Substitutions in a minibinder against a CheW-like domain from Thiotrichaceae

A phenylalanine in a proline-rich loop is the most distinctive residue of the binding site on the target, a CheW-like domain-containing protein from Thiotrichaceae. The binder is a 79-residue miniprotein. All structures and outcomes described here are computed predictions, plausible but unverified by experiment.

Target sequence: MEQTAFCYKTGDYHIVLEEGMRSELMMLDKIYPVPFAPDWCAGLAAVRGELFPVLDMHRVLFDQNRPEQPYLLCLRHESFEPIIIGCDSLPGQTDIHHTGTSEHIPGLPGWIRHAWSTDDKVYLGADHARLFRTLLVNQKR

Starting binder sequence: SPSIDIREALEEQGESLLKILESLGYEVDSEGIARADDKVLSASVEGDQLYLKVKADDGYRVEVPEVDKAFIEEIHRNR

Folding the sequences together gives this model.
């Protein structure tokens, strides 16, 4: 039985969406700046007439400037309001059974559950809901 | 096609923006003023434009220039 999950690229890592996370791919159009937003907030983007925050995962993971990101991924889960992630490249899929080699990468935050490599790519199994609860206040319960 | 009340739609976007500011750590009062540390922001609609205004020492106004009548009409067409 093959089981796959979507993933998005942030630097040298492919961040894998957890079970129950829905995603919608969009082309970057505009990011509306928010004055005095936290450094990890790139601004706001529109999805079908609604504005949602865009998180800068390069800032979150590496405290570094992000490259040009031509794609946005809108993440939806019943546990939080929609949040948008910039992607370094077109999102893909990977096998969630971790058939690759387990990796031990020091310094990864607690919302990264595990890491593995296959085909010269490094994947990070993530708990985005946990990340969002630590970054954002008043998240939907 | 259904009619659009542009002002009402822009005000709804302003309310959504204030909720986003709350999620970013601002405290929003009953008058719609968002505060974090020494930073004070509000969302307001003037004419056909939504503004995110900053009340700092210099008193300047910060626009969100792309959330206007054209933006509302575009998202309405795409529904």
């Amino acid at each position: 039985m093959e089981q796959t999950a979507f993933c998005y690229k942030t630097g040298d890592y492919h961040i894998v969406l957890e079970e129950g996370m829905r995603s919608e791919l969009m082309m970057l159009d505009k990011i509306y700046p928010v004055p005095f937003a936290p450094d990890w907030c790139a601004g706001l983007a529109a999805v079908r007439g609604e504005l949602f925050p865009v998180l800068d995962m390069h800032r979150v993971l590496f405290d570094q400037n992000r490259p040009e990101q031509p794609y946005l991924l809108c993440l939806r889960h019943e546990s939080f309001e929609p949040i948008i992630i910039g992607c370094d490249s077109l999102p893909g899929q990977t096998d969630i059974h971790h058939t690759g080699t387990s990796e031990h990468i020091p310094g990864l935050p607690g919302w990264i559950r595990h890491a593995w490599s296959t085909d010269d790519k490094v994947y990070l199994g993530a708990d985005h809901a946990r990340l969002f609860r630590t970054l954002l206040v008043n998240q939907k319960r | 096609s259904p009619s659009i009340d542009i002002r009402e739609a822009l005000e709804e976007q302003g309310e959504s923006l204030l909720k986003i500011l709350e999620s970013l750590g601002y405290e929003v009062d009953s008058e719609g003023i968002a505060r974090a540390d020494d930073k004070v922001l509000s969302a307001s609609v003037e004419g056909d434009q939504l503004y995110l205004k900053v009340k700092a020492d210099d008193g300047y106004r910060v626009e969100v220039p792309e959330v206007d009548k054209a933006f509302i009409e575009e998202i309405h067409r795409n529904r």

Each variant is made from the best design so far and compared with it. Substitutions always refer to the binder.

The first variant carries V62E, in strand 5, where the valine has no steady contact with the target. Relative to the starting design, predicted affinity is lowered. The variant cannot be placed reliably on the target, so contacts do not explain the loss. The starting design is retained.

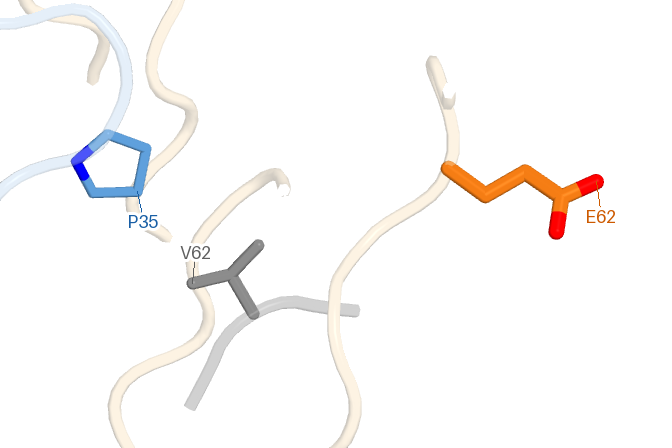
V62E overlaid on the earlier pose near target P35, with the old side chain in gray, the new one in orange and the target in blue. Here and below, any dashes link polar atoms that lie close in one sampled model; the text goes by what most predictions agree on, which may be fewer bonds.

The next variant combines L24N and E66M. Binder L24, in helix 1, rests against target W40 and C41, while E66, in strand 5, forms a salt bridge with target K30. Predicted binding worsens sharply, and no dependable pose emerges. A polar asparagine probably suits the nonpolar patch poorly, but methionine also gives up the charge needed for the salt bridge, and the two effects are not separated.

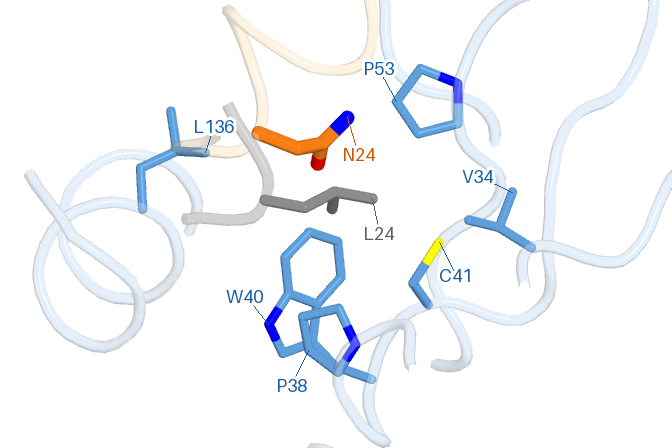
L24N among target V34, P38, W40, C41, P53 and L136.

Y26F and E66L are tried together. Binder Y26, in a loop, only grazes target P35 and F36, and E66 pairs with target K30. With both substitutions, the complex is expected to be much more stable. F26 now lies against target F36, and L66 lightly touches target Y32 and P33. Binder L52 also gains contact with target V34, and binder V67 with target L51. Removing the hydroxyl plausibly lets the ring settle against the nonpolar loop, although this pair alone cannot assign the credit. Both substitutions are carried forward.

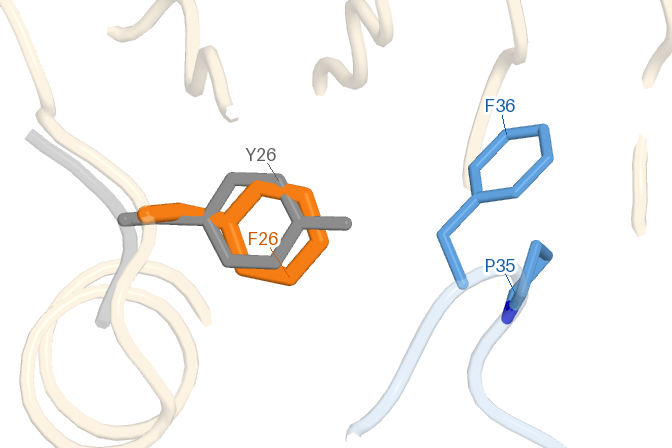
Y26F beside target P35 and F36.

L24R is paired with V54I. Binder L24 now contacts target P38, W40 and C41, and V54, in strand 4, meets target P35 and F36. In the prediction, this variant behaves as a severely compromised binder, with no well-defined position on the target. A long, charged arginine in a hydrophobic patch is a likely cause, though the larger isoleucine could also crowd the target loop.

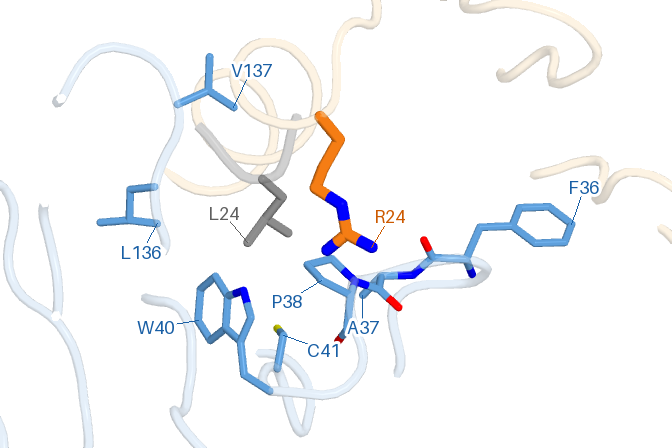
L24R overlaid on the earlier pose, near target residues including P38, W40, C41 and L136.

I75Q changes a helix 2 residue that sits against target G49. Following this substitution, the binder is predicted to hold the target about as tightly as the best design so far. Glutamine keeps the contact and adds a hydrogen bond to the G49 backbone. That bond may only repay the cost of taking the amide out of water. Isoleucine is kept.

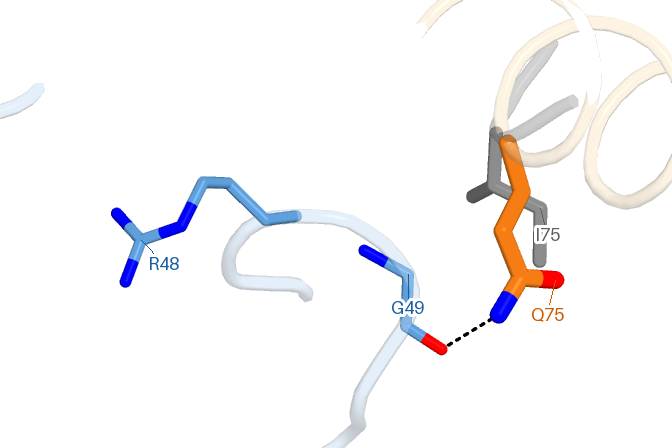
I75Q beside target R48 and G49.

L41I and V67L each exchange one aliphatic side chain for another. Binder L41, in strand 3, touches target F36, and V67, in strand 5, touches target Y32 and L51. The pair is predicted to be a wash and is not adopted. Both new residues keep the same partners, while binder L52 loses contact with target V34. These positions appear to tolerate a modest change of shape when the side chains stay nonpolar.

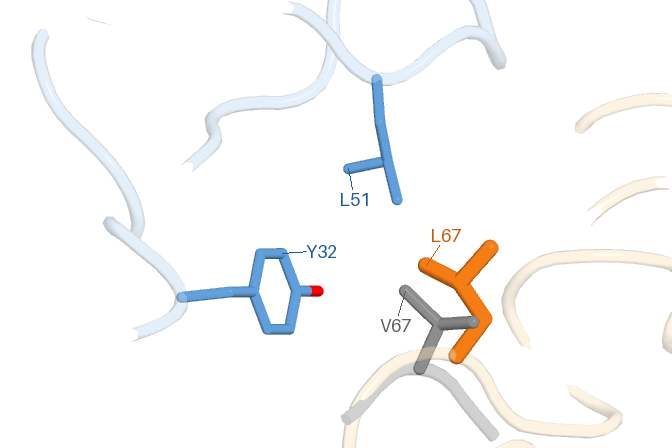
V67L beside target Y32 and L51.

Consider S23F with V67Q. Binder S23, in helix 1, makes a backbone-to-backbone hydrogen bond with target V137, and V67 lies against target Y32 and L51. Computed affinity is greatly lowered. F23 reaches target W40, P53, I83, F132 and L136, but Q67 only brushes Y32 and the binder shifts. Binder I20 picks up target F52, while F71 and I75 in helix 2 part from target A46 and G49, respectively. The new aromatic contacts apparently fail to offset the displacement, the polar residue at position 67, or both.

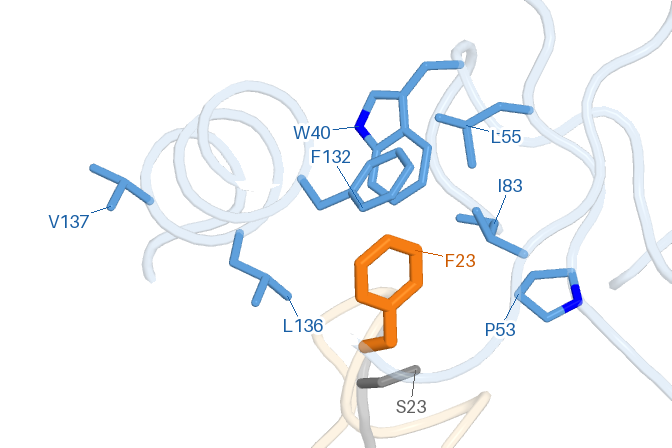
S23F among target W40, P53, L55, I83, F132, L136 and V137.

L24P replaces the helix 1 leucine that contacts target P38, W40 and C41. Modelled binding worsens greatly, and the position of the binder becomes uncertain. Proline lacks both the reach of leucine and the backbone amide hydrogen used in a helix, so it probably disturbs the packing and the local fold together.

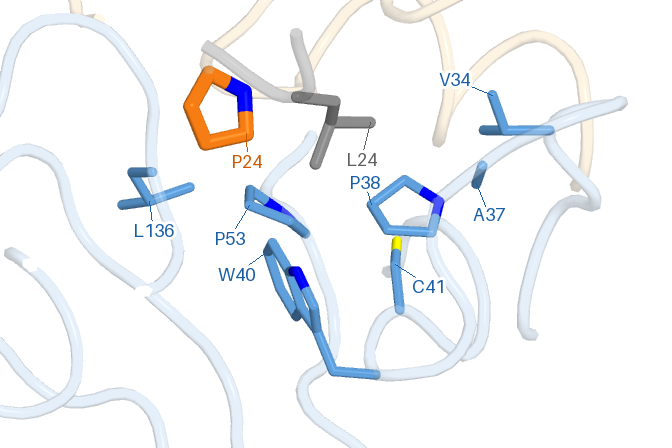
L24P overlaid on the earlier pose, near target residues including P38, W40, C41 and P53.

L52S alters a strand 4 residue that lies against target V34 and P35. With serine here, the complex is predicted to be far less stable. S52 retains only a marginal contact with P35, and binder L41 separates from target F36. The small polar side chain likely leaves a gap over the hydrophobic loop and may also give less support to neighboring binder residues.

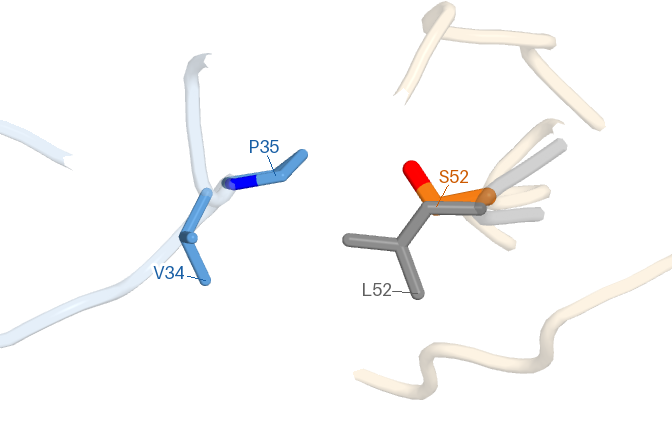
L52S beside target V34 and P35.

E22I and G25L lie where helix 1 runs into the following loop. Binder E22 skims target V137 and N138, and G25 skims V137. The variant is modelled as a much weaker binder, and its placement is too uncertain to supply contacts. Glycine at the end of a helix often adopts a backbone shape unfavorable for other residues, which could explain the loss, but replacing the glutamate may matter too.

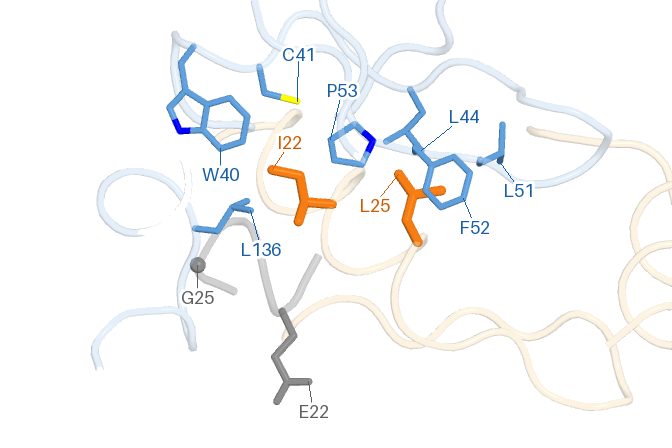
G25L and E22I overlaid on the earlier pose, with target W40, C41, L44, L51, F52, P53 and L136.

F26L and V67A change the binder residues that meet target F36 and the target Y32 and L51 pair, respectively. Following these substitutions, the binder is expected to bind far less tightly. L26 has no steady partner on the target, and A67 keeps only a faint contact with Y32. Both side chains seem too small to fill the space their predecessors occupy.

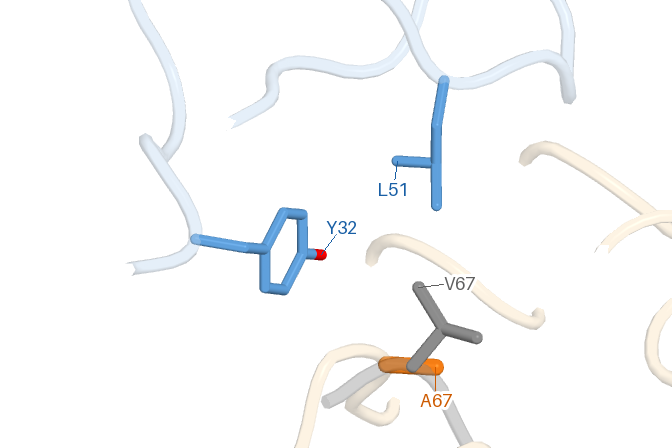
V67A beside target Y32 and L51.

L66I and V67P are adjacent in strand 5. Binder L66 grazes target Y32 and P33, and V67 contacts target Y32 and L51. The pair is predicted to be a major setback. I66 now meets L51, and P67 keeps only Y32. Binder F26 and V64 gain target V34 and Y32, respectively, but binder Q13 loses its hydrogen bond to the target G49 backbone. Binder L41 also leaves target F36, and binder L52 leaves target V34. Proline may distort the strand and so rearrange the interface, although its effect is not isolated.

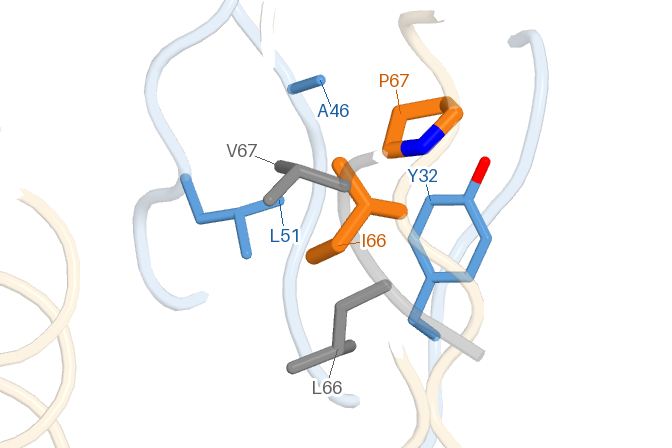
V67P and L66I near target Y32, A46 and L51, with the old binder overlaid on the new pose.

Consider G25W with V54L. Binder G25 lies just within reach of target V137, and V54 rests on target P35 and F36. Predicted affinity falls steeply, and no reliable arrangement of the complex is found. The result again fits a need for glycine after helix 1, but leucine at position 54 could also fit poorly against the target loop.

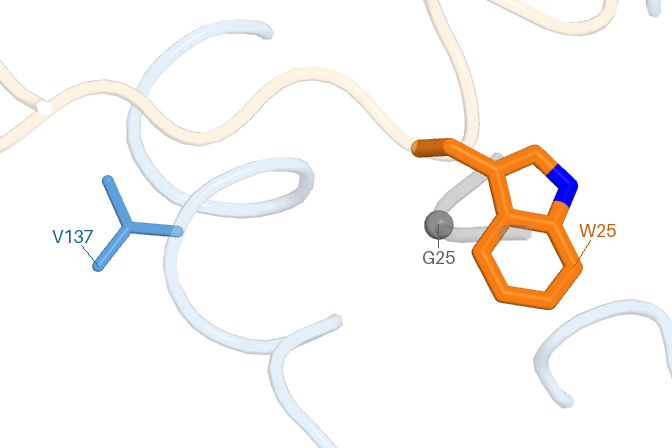
G25W beside target V137.

F26A and F71L replace two aromatic residues. Binder F26 contacts target F36, and F71, in helix 2, covers target A46, G49 and L51. Computed binding worsens severely, leaving the pose unresolved. Smaller side chains probably remove nonpolar packing in two separate parts of the interface, with the share of each unknown.

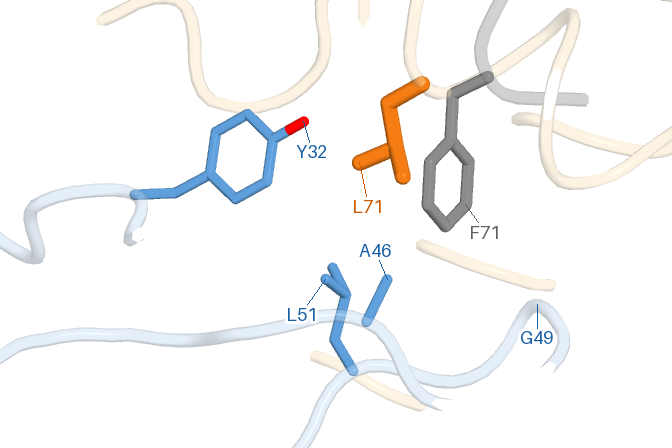
F71L among target Y32, A46, G49 and L51.

L24Y is combined with I75Q. Binder L24 contacts target P38, W40 and C41, and I75 contacts target G49. If the binder acquires both, the complex is expected to be much less stable. No trustworthy pose is obtained. Because I75Q alone is neutral in the same design, L24Y is the likely cause. Tyrosine may be too bulky, or too polar at its tip, for the space that leucine fills.

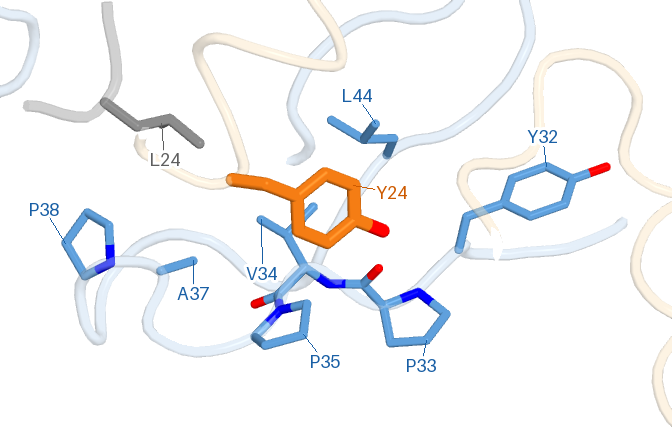
L24Y overlaid on the earlier pose, with target Y32, P33, V34, P35, A37, P38 and L44.

E63D and I75V each shorten a side chain by one carbon. Binder E63, in strand 5, has no persistent target contact, and I75 touches target G49. In the prediction, this variant behaves as an improved binder. D63 still has no steady partner, and V75 keeps G49. Elsewhere, binder F26 gains target A37, binder A56 gains target F36 and binder Y60 gains target P35, while binder L41 loses F36. A small adjustment in how the binder sits on the proline-rich loop may account for the gain, which cannot be assigned to either substitution. Both are carried forward.

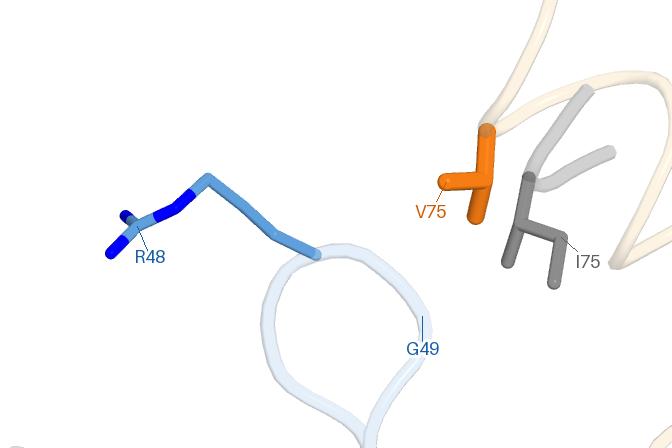
I75V beside target R48 and G49.

V62E is now tried in this updated design, where the valine lightly touches target P35. Following the substitution, the binder is predicted to bind more tightly. E62 has the same marginal contact with P35, and binder I20 gains contact with target L44. The local contacts do not explain the gain. Since the same substitution is unfavorable in the starting design, its effect appears to depend on the substitutions adopted in between. V62E is carried forward.

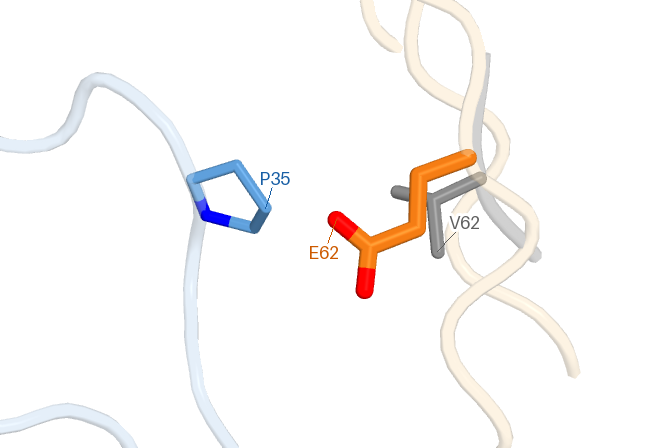
V62E beside target P35.

F26Y adds a hydroxyl to the binder ring that lies against target F36 and A37. For predicted binding, it is a setback. Y26 makes only glancing contact with target P35 and F36, as it does in the starting design. This single substitution supports the inference that the hydroxyl hinders close packing on the nonpolar loop, and that Y26F supplies at least part of the gain seen when it is paired with E66L. Phenylalanine is kept.

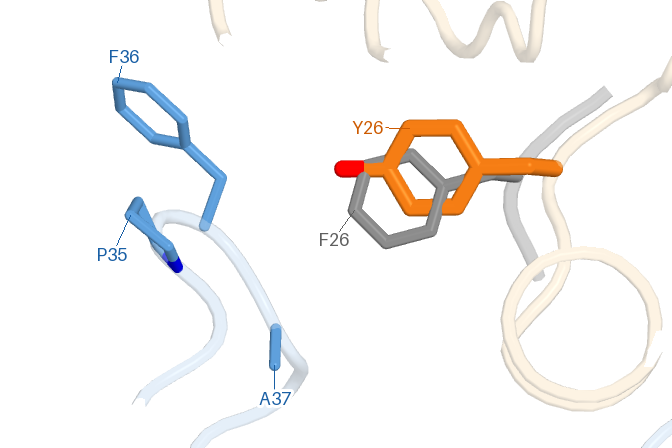
F26Y beside target P35, F36 and A37.

The best design overall carries Y26F, V62E, E63D, E66L and I75V. It is predicted to bind far better than the starting design, and its interface is modelled with confidence.

Final binder sequence: SPSIDIREALEEQGESLLKILESLGFEVDSEGIARADDKVLSASVEGDQLYLKVKADDGYREDVPLVDKAFIEEVHRNR

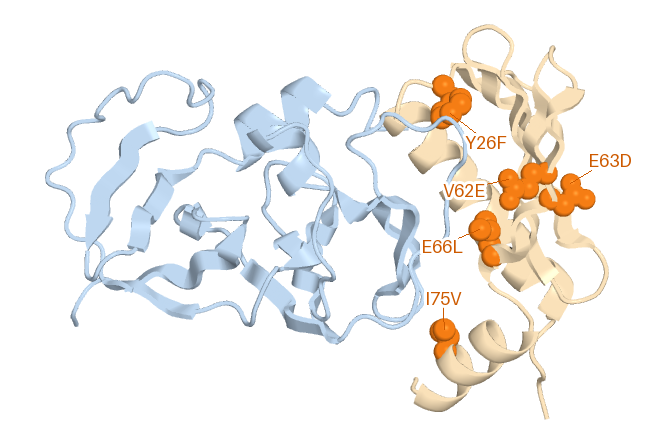
The whole final complex, with the target in pale blue, the binder in pale orange and the side chains that differ from the start as orange spheres.

The predictions favor a binder that covers the target's proline-rich loop with closely fitting nonpolar side chains. The clearest evidence is for phenylalanine at binder position 26, against target F36 and A37, and leucine at position 52, against target V34. Binder K39, V54, Y60 and V64 complete the cover of this loop. Beside it, target W40 and C41 favor leucine at position 24, since every variant with asparagine, arginine, proline or tyrosine there is predicted to be much weaker.

At target Y32 and L51, the predictions favor a medium-sized aliphatic residue, valine or leucine, at binder position 67. Leucine is accepted at position 66, where the salt bridge to target K30 appears dispensable. Binder F71 covers target A46 and G49, although its contribution is not isolated. Position 75 is more permissive, accepting isoleucine, glutamine or valine. The best design also retains hydrogen bonds from binder Q13 and S23 to the backbones of target G49 and V137, respectively.

The predictions disfavor shrinking the main hydrophobic side chains or making them polar, and placing proline at position 24. Paired substitutions also argue, less directly, against proline at position 67, a bulky residue at position 23 and replacing G25. An added contact or hydrogen bond does not by itself raise predicted affinity, and a peripheral substitution such as V62E is best judged in the design that will carry it.